# Substitutions in a minibinder against a GNAT-family acyltransferase

The target was a predicted N-acyltransferase of the GNAT family from Alteromonadaceae, possibly a single domain of it.

Target sequence: MIYSIEAVRWHTARPHLEALRRTVFVLEWQLPESAEFDELDTDAHHVLVIGENKKPIATGRLTQTGELGRIAVLRGYRNMTVYKTLFSALLKLASVNNIQQVKVQSALESVEYHQTRGFKPEGPVFMEAGVPMQKMVCQLTKFDLPDVEHIH

Starting binder sequence: RRRRFRSRFSAEELEELLFTFLSMLFSGGSSGRFYRRRLEYLAEEIADFVAGYDDDDDDNPLVRLLYRVVRRFLRRRR

A model of the two together, with the target as the first chain:
């Protein structure tokens, strides 16, 4: 399967970005619609992964400060190829825009996972709506994409 | 309703569950409580799926790491 990548801005690709986020975050994950958009979207960098028949099948966001988020991948396309394609595109955007670090906000249970990908804790643990969170940062050259060998 | 139960795992099914979980891990933010609840629910499904997996035949380090993360997520902090 061959996928293409489009680096897009919110105002030019909003319908596609919203459709993917609604399908995954709202309809599948049953999150409130307010979780699919925030004020950072208008100035952020966005990626669309395009499959057959010019169908957008995945998206991700990189904010101006380097925060990764808003990862939505349609069911049926959740595999290593699409995942590597999406994150490689986000890292390329960071490089082109002179963003030297990528960042995530991690639940404490996930800190070890992000550390194996090259992330390190930055700052204190904080509470987000009663959930303890840890900001994690990763130098762009140290980010290690997941590599799952095909099993079975 | 719960996921369809099978006596065997498909590598594609496991891969899809794992990458769904990974997508959620990278999608946290201002809606943390809602993502946390959804992550907990998905972690239970992954744990059920992986528990039926014959780990004598599969020694994939990433699967073991993800399973460890899933279990930590389910246990909550003491």
């Amino acid at each position: 399967m061959i996928y293409s990548i489009e680096a897009v801005r919110w105002h030019t690709a909003r319908p596609h970005l919203e459709a993917l986020r609604r399908t995954v975050f709202v309809l599948e994950w049953q999150l409130p619609e307010s979780a699919e958009f925030d004020e950072l979207d208008t100035d952020a960098h966005h990626v669309l992964v395009i499959g057959e028949n010019k169908k957008p099948i995945a998206t991700g966001r990189l904010t101006q400060t380097g925060e990764l988020g808003r990862i939505a991948v349609l069911r049926g396309y959740r595999n290593m190829t699409v995942y590597k394609t999406l994150f490689s595109a986000l890292l390329k955007l960071a490089s082109v825009n002179n963003i030297q670090q990528v960042k995530v906000q991690s639940a404490l249970e996930s800190v070890e996972y992000h550390q194996t990908r090259g992330f390190k804790p930055e700052g204190p643990v904080f509470m987000e709506a009663g959930v303890p969170m840890q900001k994690m940062v990763c130098q762009l050259t140290k980010f290690d994409l997941p590599d799952v060998e095909h099993i079975h | 309703r719960r996921r369809r139960f099978r006596s065997r795992f498909s590598a594609e099914e496991l891969e899809e569950l794992l990458f769904t979980f990974l997508s959620m891990l990278f999608s946290g933010g201002s809606s943390g409580r809602f993502y946390r609840r959804r992550l907990e629910y998905l972690a239970e499904e992954i744990a059920d799926f992986v528990a039926g997996y014959d780990d004598d035949d599969d020694d994939n380090p990433l699967v073991r790491l993800l399973y460890r993360v899933v279990r930590r997520f389910l246990r909550r902090r003491r």

Every structure here, and every gain, loss or tie in binding, was a computational estimate rather than a measurement.

1. The first mutant carried A11R, F19M, L25M and F34A. Binder F19 had rested against target R78, N79, M80 and Y83, L25 against Y113 and F34 against P32, while A11 grazed I151 and H152. Predicted affinity held steady, so the starting design remained the parent sequence, the base for further substitutions. Both methionines kept their predecessors' partners, M25 adding S110, while A34 made only glancing contact. Flexible nonpolar side chains apparently sufficed at 19 and 25 here.

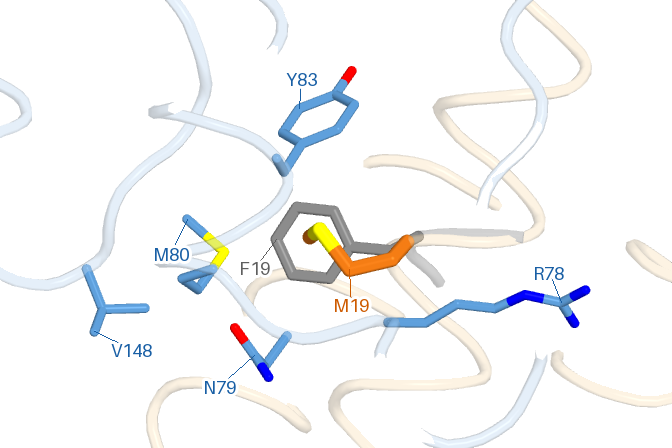
F19M beside target R78, N79, M80 and Y83, with the old side chain gray, the new one orange and target residues blue. Dashes in these pictures mark polar contacts in a single prediction; the description keeps to bonds found in a majority of the models.

2. Next came R3K, L22M, L62F and R68F. Binder L22 had touched target Y83, Y113 and P146, and L62 had touched V148; neither arginine had a steady partner. Computationally, this mutant bound less well than the parent sequence. The binder shifted, M22 exchanged Y113 for L145, and F68 reached Y113, but F62 found no lasting contact. Binder E15 and E16 lost their original hydrogen bonds, so the displacement may have been the cost.

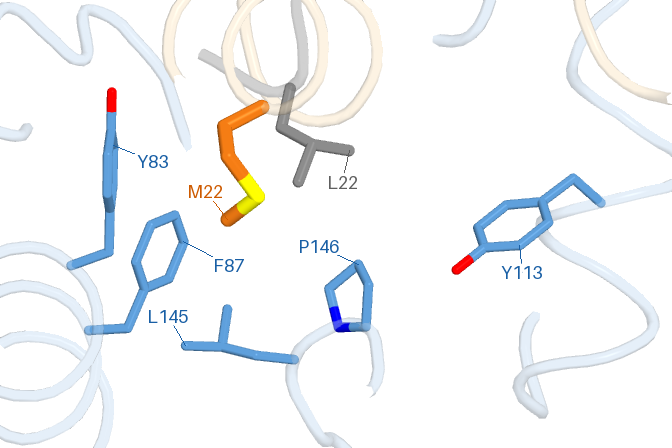
L22M among target Y83, Y113, L145 and P146.

3. This mutant combined F19Q, G32R, R33M and D58E. Binder F19 had covered the target's R78–M80 stretch and Y83, R33 had touched A129, and the other two lacked steady contacts. The predicted hold loosened. In a shifted pose, Q19 hydrogen-bonded to target Y83 and the I71 backbone but left N79 and M80, while R32 bonded to the Q105 backbone. The new polar bonds probably did not repay the lost nonpolar packing.

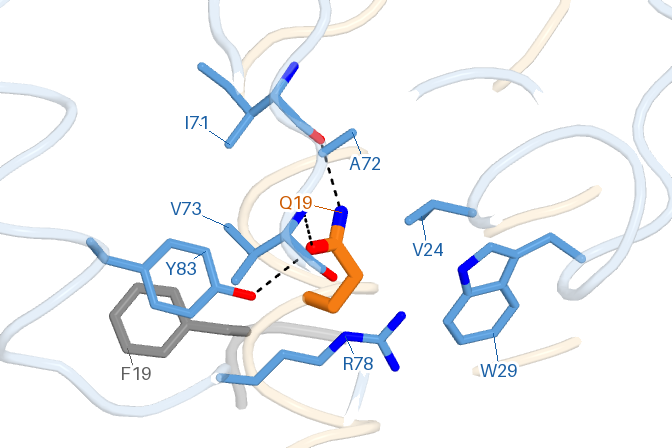
F19Q near target W29, I71, R78 and Y83, with the old binder laid onto the new pose.

4. M24I, S27K, L62M and V69H followed. Binder S27 had hydrogen-bonded to the target's I71 backbone, while M24 touched W29, L62 touched V148 and V69 touched Y113. Modelled affinity was reduced. I24 kept W29, but M62 moved to P146 and H69 to S110. K27 formed a salt bridge with target E36 yet sat near R70, where repulsion between positive charges may have offset it.

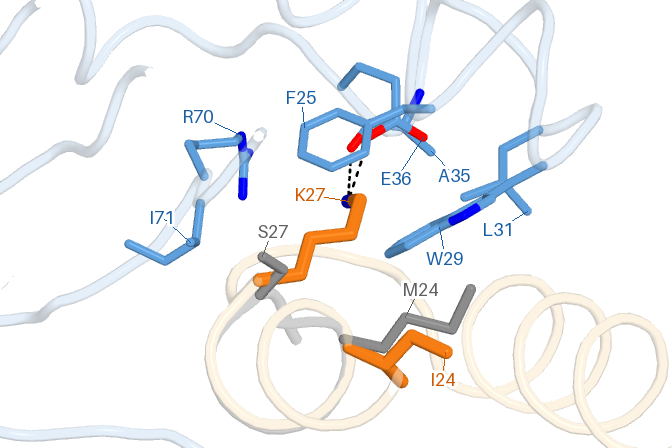
S27K and M24I near target W29, E36, R70 and I71.

5. The substitutions were Y35H, R36I, V63F and R77H. Binder Y35 had lain against target W29 and L31, and R36 had paired with E109 and touched V131; the others made little or no contact. The prediction was weaker binding. H35 kept only W29, and I36 traded the salt bridge for contact with A107. The smaller, more polar ring at 35 plausibly covered its hydrophobic patch less well.

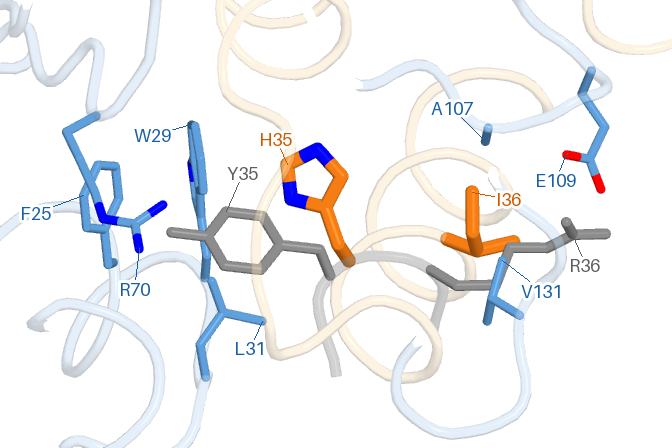
Y35H and R36I with target W29, L31, A107, E109 and V131.

6. S23Q, S27N, S31N and L62F were made together. Binder S23 had touched target I71, S27 had bonded to its backbone, S31 had touched A35, and L62 had touched V148. The predicted hold was far stronger, and this mutant became the parent sequence. Q23 reached W29 and hydrogen-bonded to the V73 backbone, while N27 bonded to the backbones of R70 and I71. Amides, longer than serine, seemed well suited to these exposed backbone groups. N31 made only slight contact, but F62 settled against M80, Y113, R117 and P146, and binder L18, F19 and V63 gained target I151. Since F62 had found no partner in mutant 2, its fit evidently depended on context.

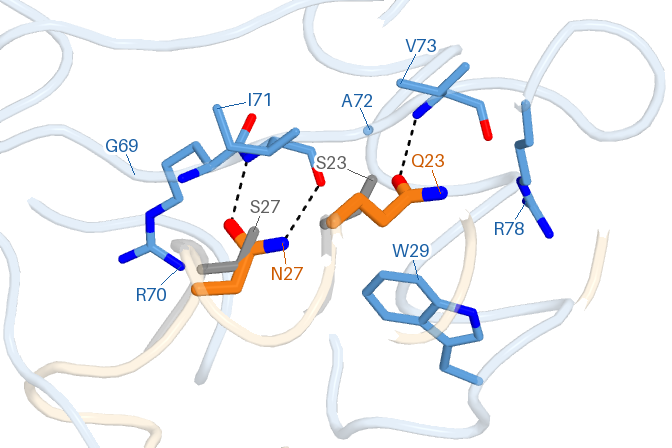
S23Q and S27N beside target W29, R70, I71 and V73.

7. The next set was E15M, E16A, Y35F and R72Y. Binder E15 had touched target N79, and Y35 had touched W29 and L31. E16 had formed a salt bridge with R78 and a hydrogen bond to the G76 backbone, and R72 a salt bridge with E112. Predicted affinity fell sharply. F35 kept both partners, whereas A16 lost contact and M15 and Y72 only brushed the target. Removing two complementary charge pairs was the likeliest cause.

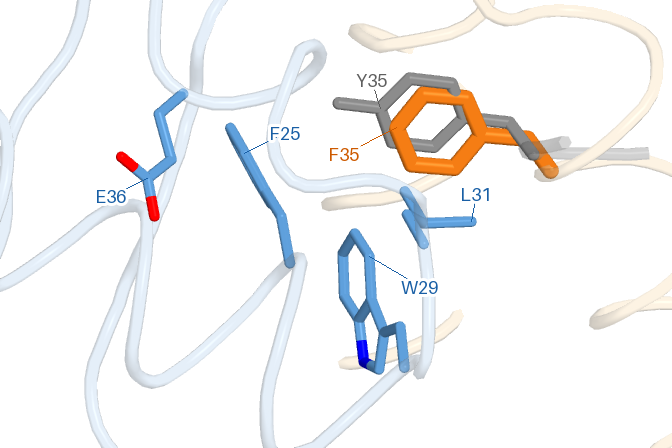
Y35F against target W29 and L31.

8. This mutant carried A11E, F19M, S30R and D57E. Binder F19 now touched target I151 as well as its original partners; A11 grazed H152, S30 grazed E128, and D57 had no steady contact. In the model it compared unfavorably with the parent sequence. M19 lost I151, as did binder L18, and R30 lay near the like-charged target R70. Either could have mattered, and the I151 contact had not been there to lose when F19M was first tried.

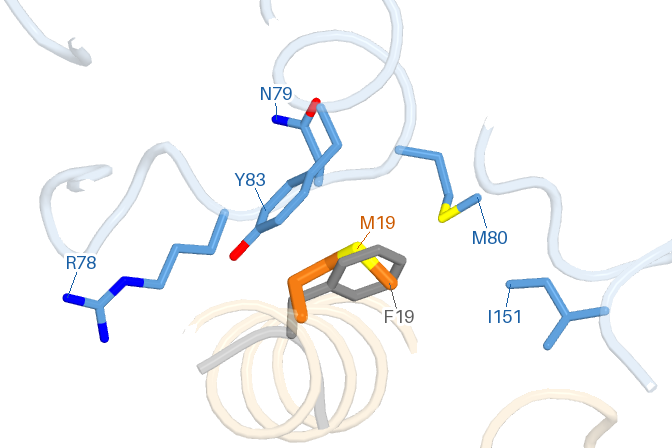
F19M with target R78, M80, Y83 and I151.

9. L14M, G28S, R33Q and F34Y came next. Binder L14 had touched target H152, R33 had touched A129, and F34 had touched L31 and P32, while G28 skimmed Q105 and M133. The computed hold stayed about the same, and the parent sequence was kept. Q33 retained A129, Y34 added A35, S28 made slight contacts and M14 had no steady partner. Binder L18 and F19 lost I151 here too, so that loss alone need not be costly.

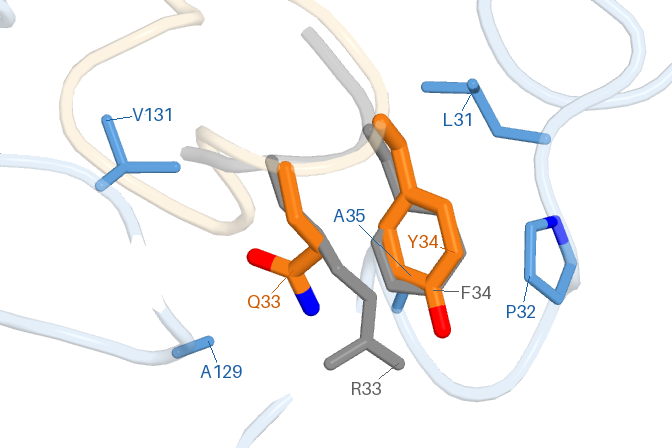
F34Y and R33Q near target L31, P32, A35 and A129.

10. The substitutions were F34R, D58L, R68Y and R76A. Binder F34 had rested on target L31 and P32, and R68 had formed a salt bridge with E112; D58 grazed H152 and R76 had no steady partner. Predicted affinity declined. R34 kept both contacts and A76 touched E109, but Y68 left E112 for I151, and binder F62 lost M80. The missing charge pair was one plausible reason.

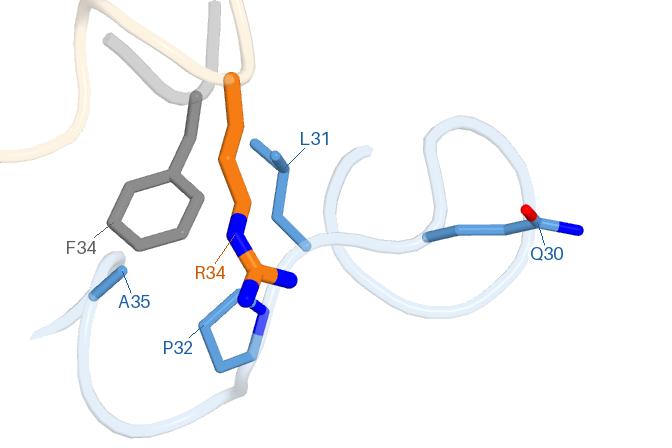
F34R beside target L31 and P32.

11. M24S, R33E, F34Y and Y53K were combined. Binder M24 had touched target W29, R33 had touched A129, F34 had touched L31 and P32, and Y53 had grazed H152. The calculation indicated much weaker binding. The pose moved, S24 lost W29, E33 only brushed V131, and Y34 exchanged P32 for W29. Because F34Y had been tolerated in mutant 9, suspicion fell on the uncovered tryptophan or the charge reversal near target E128.

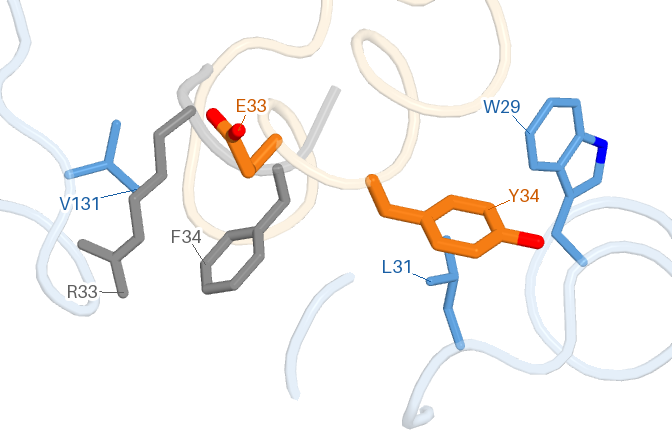
F34Y and R33E near target W29, L31 and V131, with the old binder laid onto the new pose.

12. E15N, F19E, Q23Y and N27H all lay along one face of the binder's first helix. E15 had touched target N79, F19 had covered the patch around M80 and Y83, and Q23 and N27 had bonded to the backbone at V73, R70 and I71. The predicted hold was far weaker. No reliable pose emerged, so new contacts could not be read. Putting a charge on a largely nonpolar patch while replacing both amides with rings probably disrupted too much.

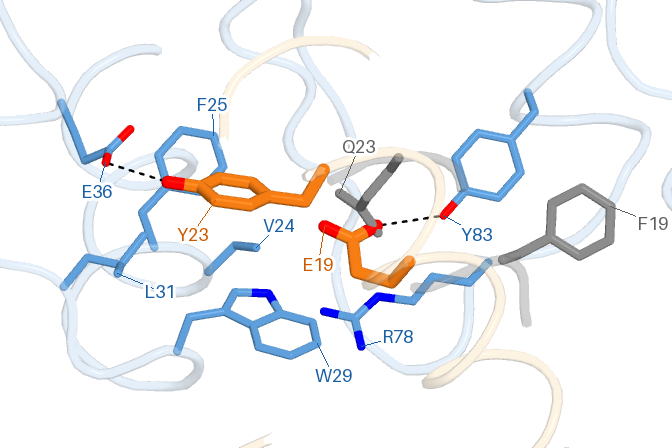
F19E and Q23Y with target W29, R78 and Y83.

13. Next were L25F, F26Y, F62L and Y67E. Binder L25 had touched target Y113, F26 had nestled among F87, V104, Y113 and H114, and F62 had met M80, Y113, R117 and P146; Y67 had no steady partner. Computed affinity dropped steeply. F25 and Y26 kept their contacts and added S110 and I71 respectively, but L62 merely grazed V148. Losing the ring at 62 was a likely cause, though a hydroxyl in the nonpolar pocket at 26 may also have hurt.

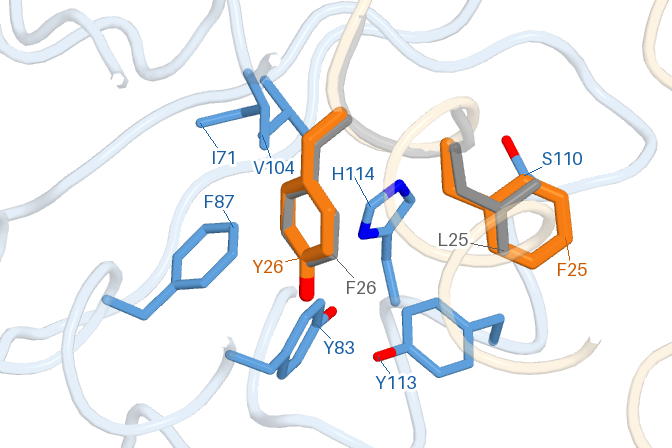
F26Y and L25F among target I71, F87, V104, Y113 and H114.

14. This mutant carried L14F, F34D, F62H and R76W. Binder L14 had touched target H152, F34 had touched L31 and P32, and F62 had occupied its site by M80 and Y113; R76 lacked steady contact. It was predicted to bind less well than the parent sequence. W76 gained L108 and E109, but F14 lost contact, and D34 and H62 only skimmed the surface. Histidine's smaller, polar ring apparently could not replace phenylalanine at 62.

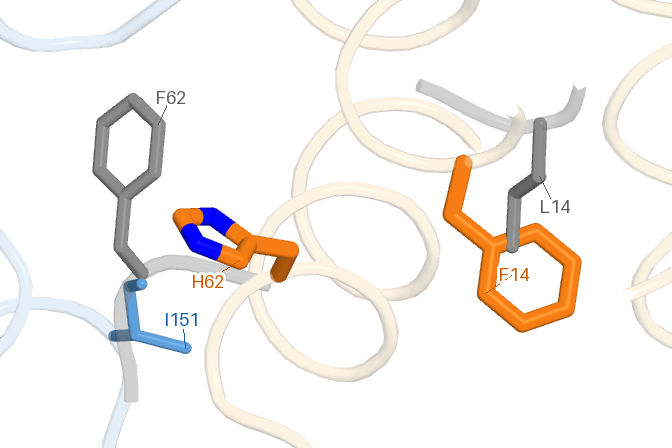
F62H and L14F with target I151, the old binder laid onto the new pose.

15. A11K, F19M, M24N and R36K followed. Binder A11 had grazed target H152, F19 had reached from R78 to I151, M24 had touched W29, and R36 had met E109 and V131. Modelled affinity fell. K36 preserved the E109 salt bridge but lost V131, M19 lost I151, and N24 stayed beside W29 with a polar amide. Together these changes suggested a thinning of nonpolar contact.

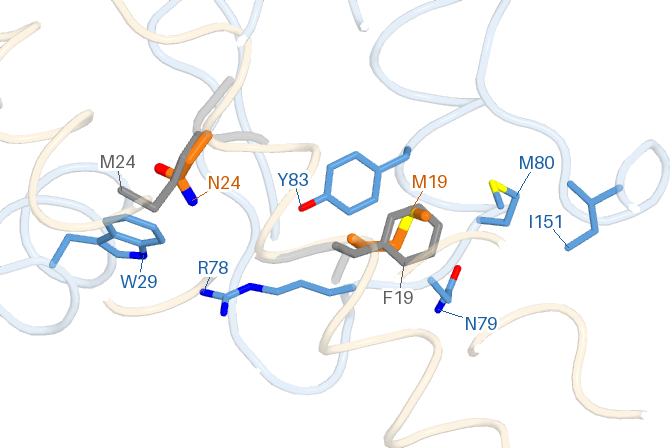
F19M and M24N near target W29, M80, Y83 and I151.

16. The substitutions were M24L, G32P, R36M and L42V. Binder M24 had touched target W29, G32 had grazed E128, and R36 had paired with E109 and touched V131; L42 had no steady partner. Predicted affinity improved, and this mutant became the parent sequence. L24 kept W29, P32 lay against E128, V131 and M133, and M36 kept V131 without the salt bridge. Proline plausibly added contact and stiffened the start of the second helix, although no mutant tested it alone.

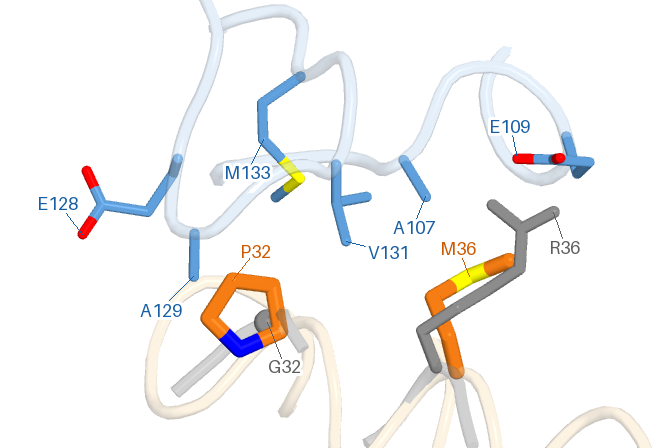
G32P and R36M beside target E109, E128, V131 and M133.

17. F19M was combined with G29R, Y53L and L65M. Binder F19 had touched target R78–M80, Y83 and I151, L65 had touched Y113 and T116, and G29 had skimmed Q105 and M133; Y53 lacked steady contact. The calculation pointed to reduced binding. M65 kept its partners and R29 paired with target E67, but M19 lost I151, binder P32 lost M133, and E16 lost its R78 salt bridge. The contacts did not single out a cause.

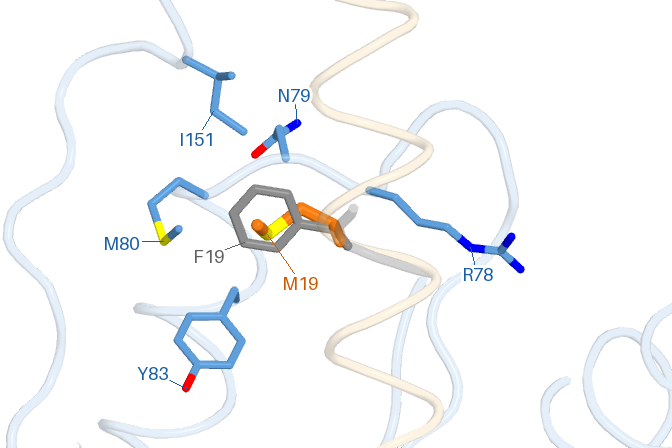
F19M among target R78, N79, M80, Y83 and I151.

18. This mutant carried L25N, F26M, M36A and R75K. Binder L25 had touched target Y113, F26 had filled the pocket of F87, V104, Y113, H114 and F143, and M36 had touched V131; R75 had no steady partner. The predicted hold was weaker. N25 hydrogen-bonded to S110 but left Y113, M26 reached only L68, F87 and V104, and A36 lost contact. Reduced packing around Y113 probably outweighed the new hydrogen bonds.

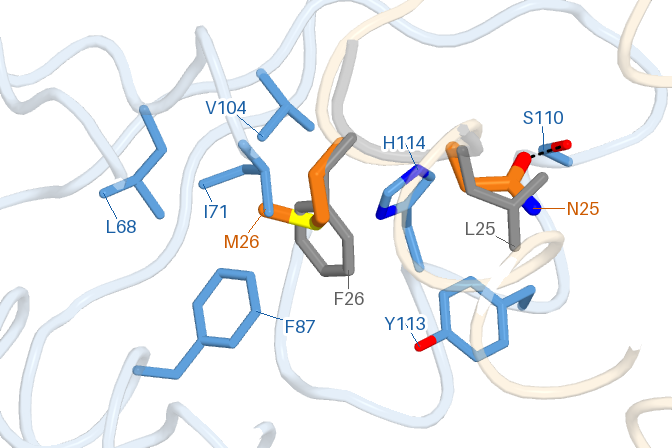
F26M and L25N with target L68, F87, V104, S110 and Y113.

19. F19M, L25A, N31S and F34A were made together. Binder F19 had covered its patch including target I151, L25 had touched Y113, N31 had grazed A35, and F34 had touched L31 and P32. Predicted affinity fell markedly. M19 lost I151, A25 still met Y113, and S31 and A34 made only slight contact. Elsewhere, binder E16 lost its R78 salt bridge and L22 lost Y83. F19M and F34A had been tolerated in mutant 1, so the shortened side chain at 25, or accumulated losses in this different parent sequence, may have been responsible.

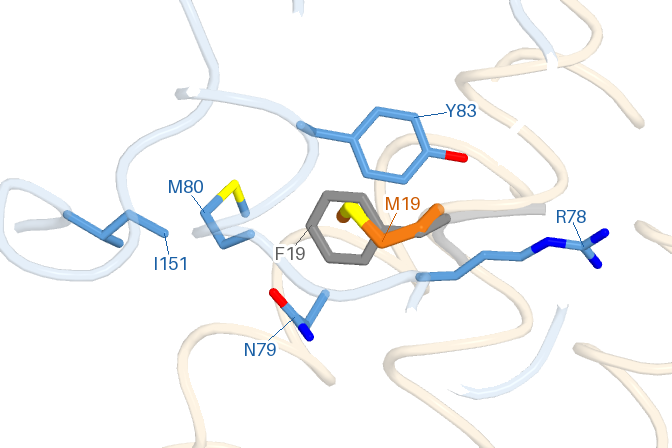
F19M against target R78, N79, M80, Y83 and I151.

The best design was mutant 16, predicted to bind far better than the start. It carried S23Q, S27N, S31N and L62F from mutant 6, plus M24L, G32P, R36M and L42V.

Final binder sequence: RRRRFRSRFSAEELEELLFTFLQLLFNGGSNPRFYMRRLEYVAEEIADFVAGYDDDDDDNPFVRLLYRVVRRFLRRRR

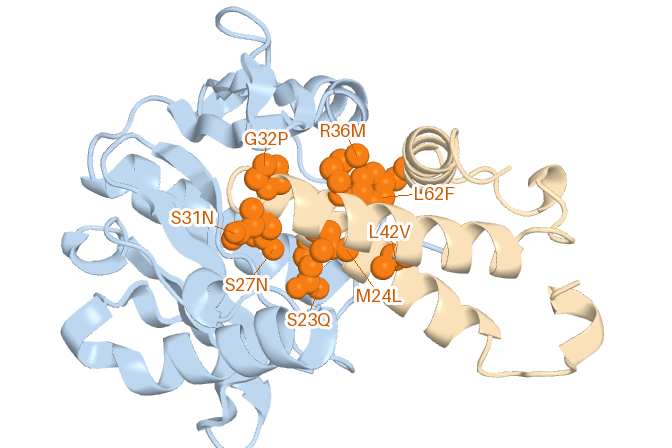
The final complex, with the target pale blue, the binder pale orange and side chains that differ from the start shown as orange spheres.

Because substitutions always came in groups, preferences at single positions remained inferences. The predictions favored a nonpolar core: binder F19 against target M80, Y83 and I151, F26 in the pocket by F87 and V104, and F62 between M80 and Y113, with L22, L25, L65 and V69 also covering Y113. Within that core, they favored the amides Q23 and N27, bonded to the target backbone at R70, I71 and V73.

Around the edges, the favored design placed binder L24 and Y35 against target W29, and P32 and M36 against V131. It paired binder E16 with target R78, and binder R68 and R72 with target E112, whereas the salt bridge to E109 from position 36 appeared dispensable. The predictions argued against small or polar replacements at binder positions 19, 24, 25 and 62, against replacing F26, against breaking the R78 and E112 charge pairs, and against placing positive charges near target R70.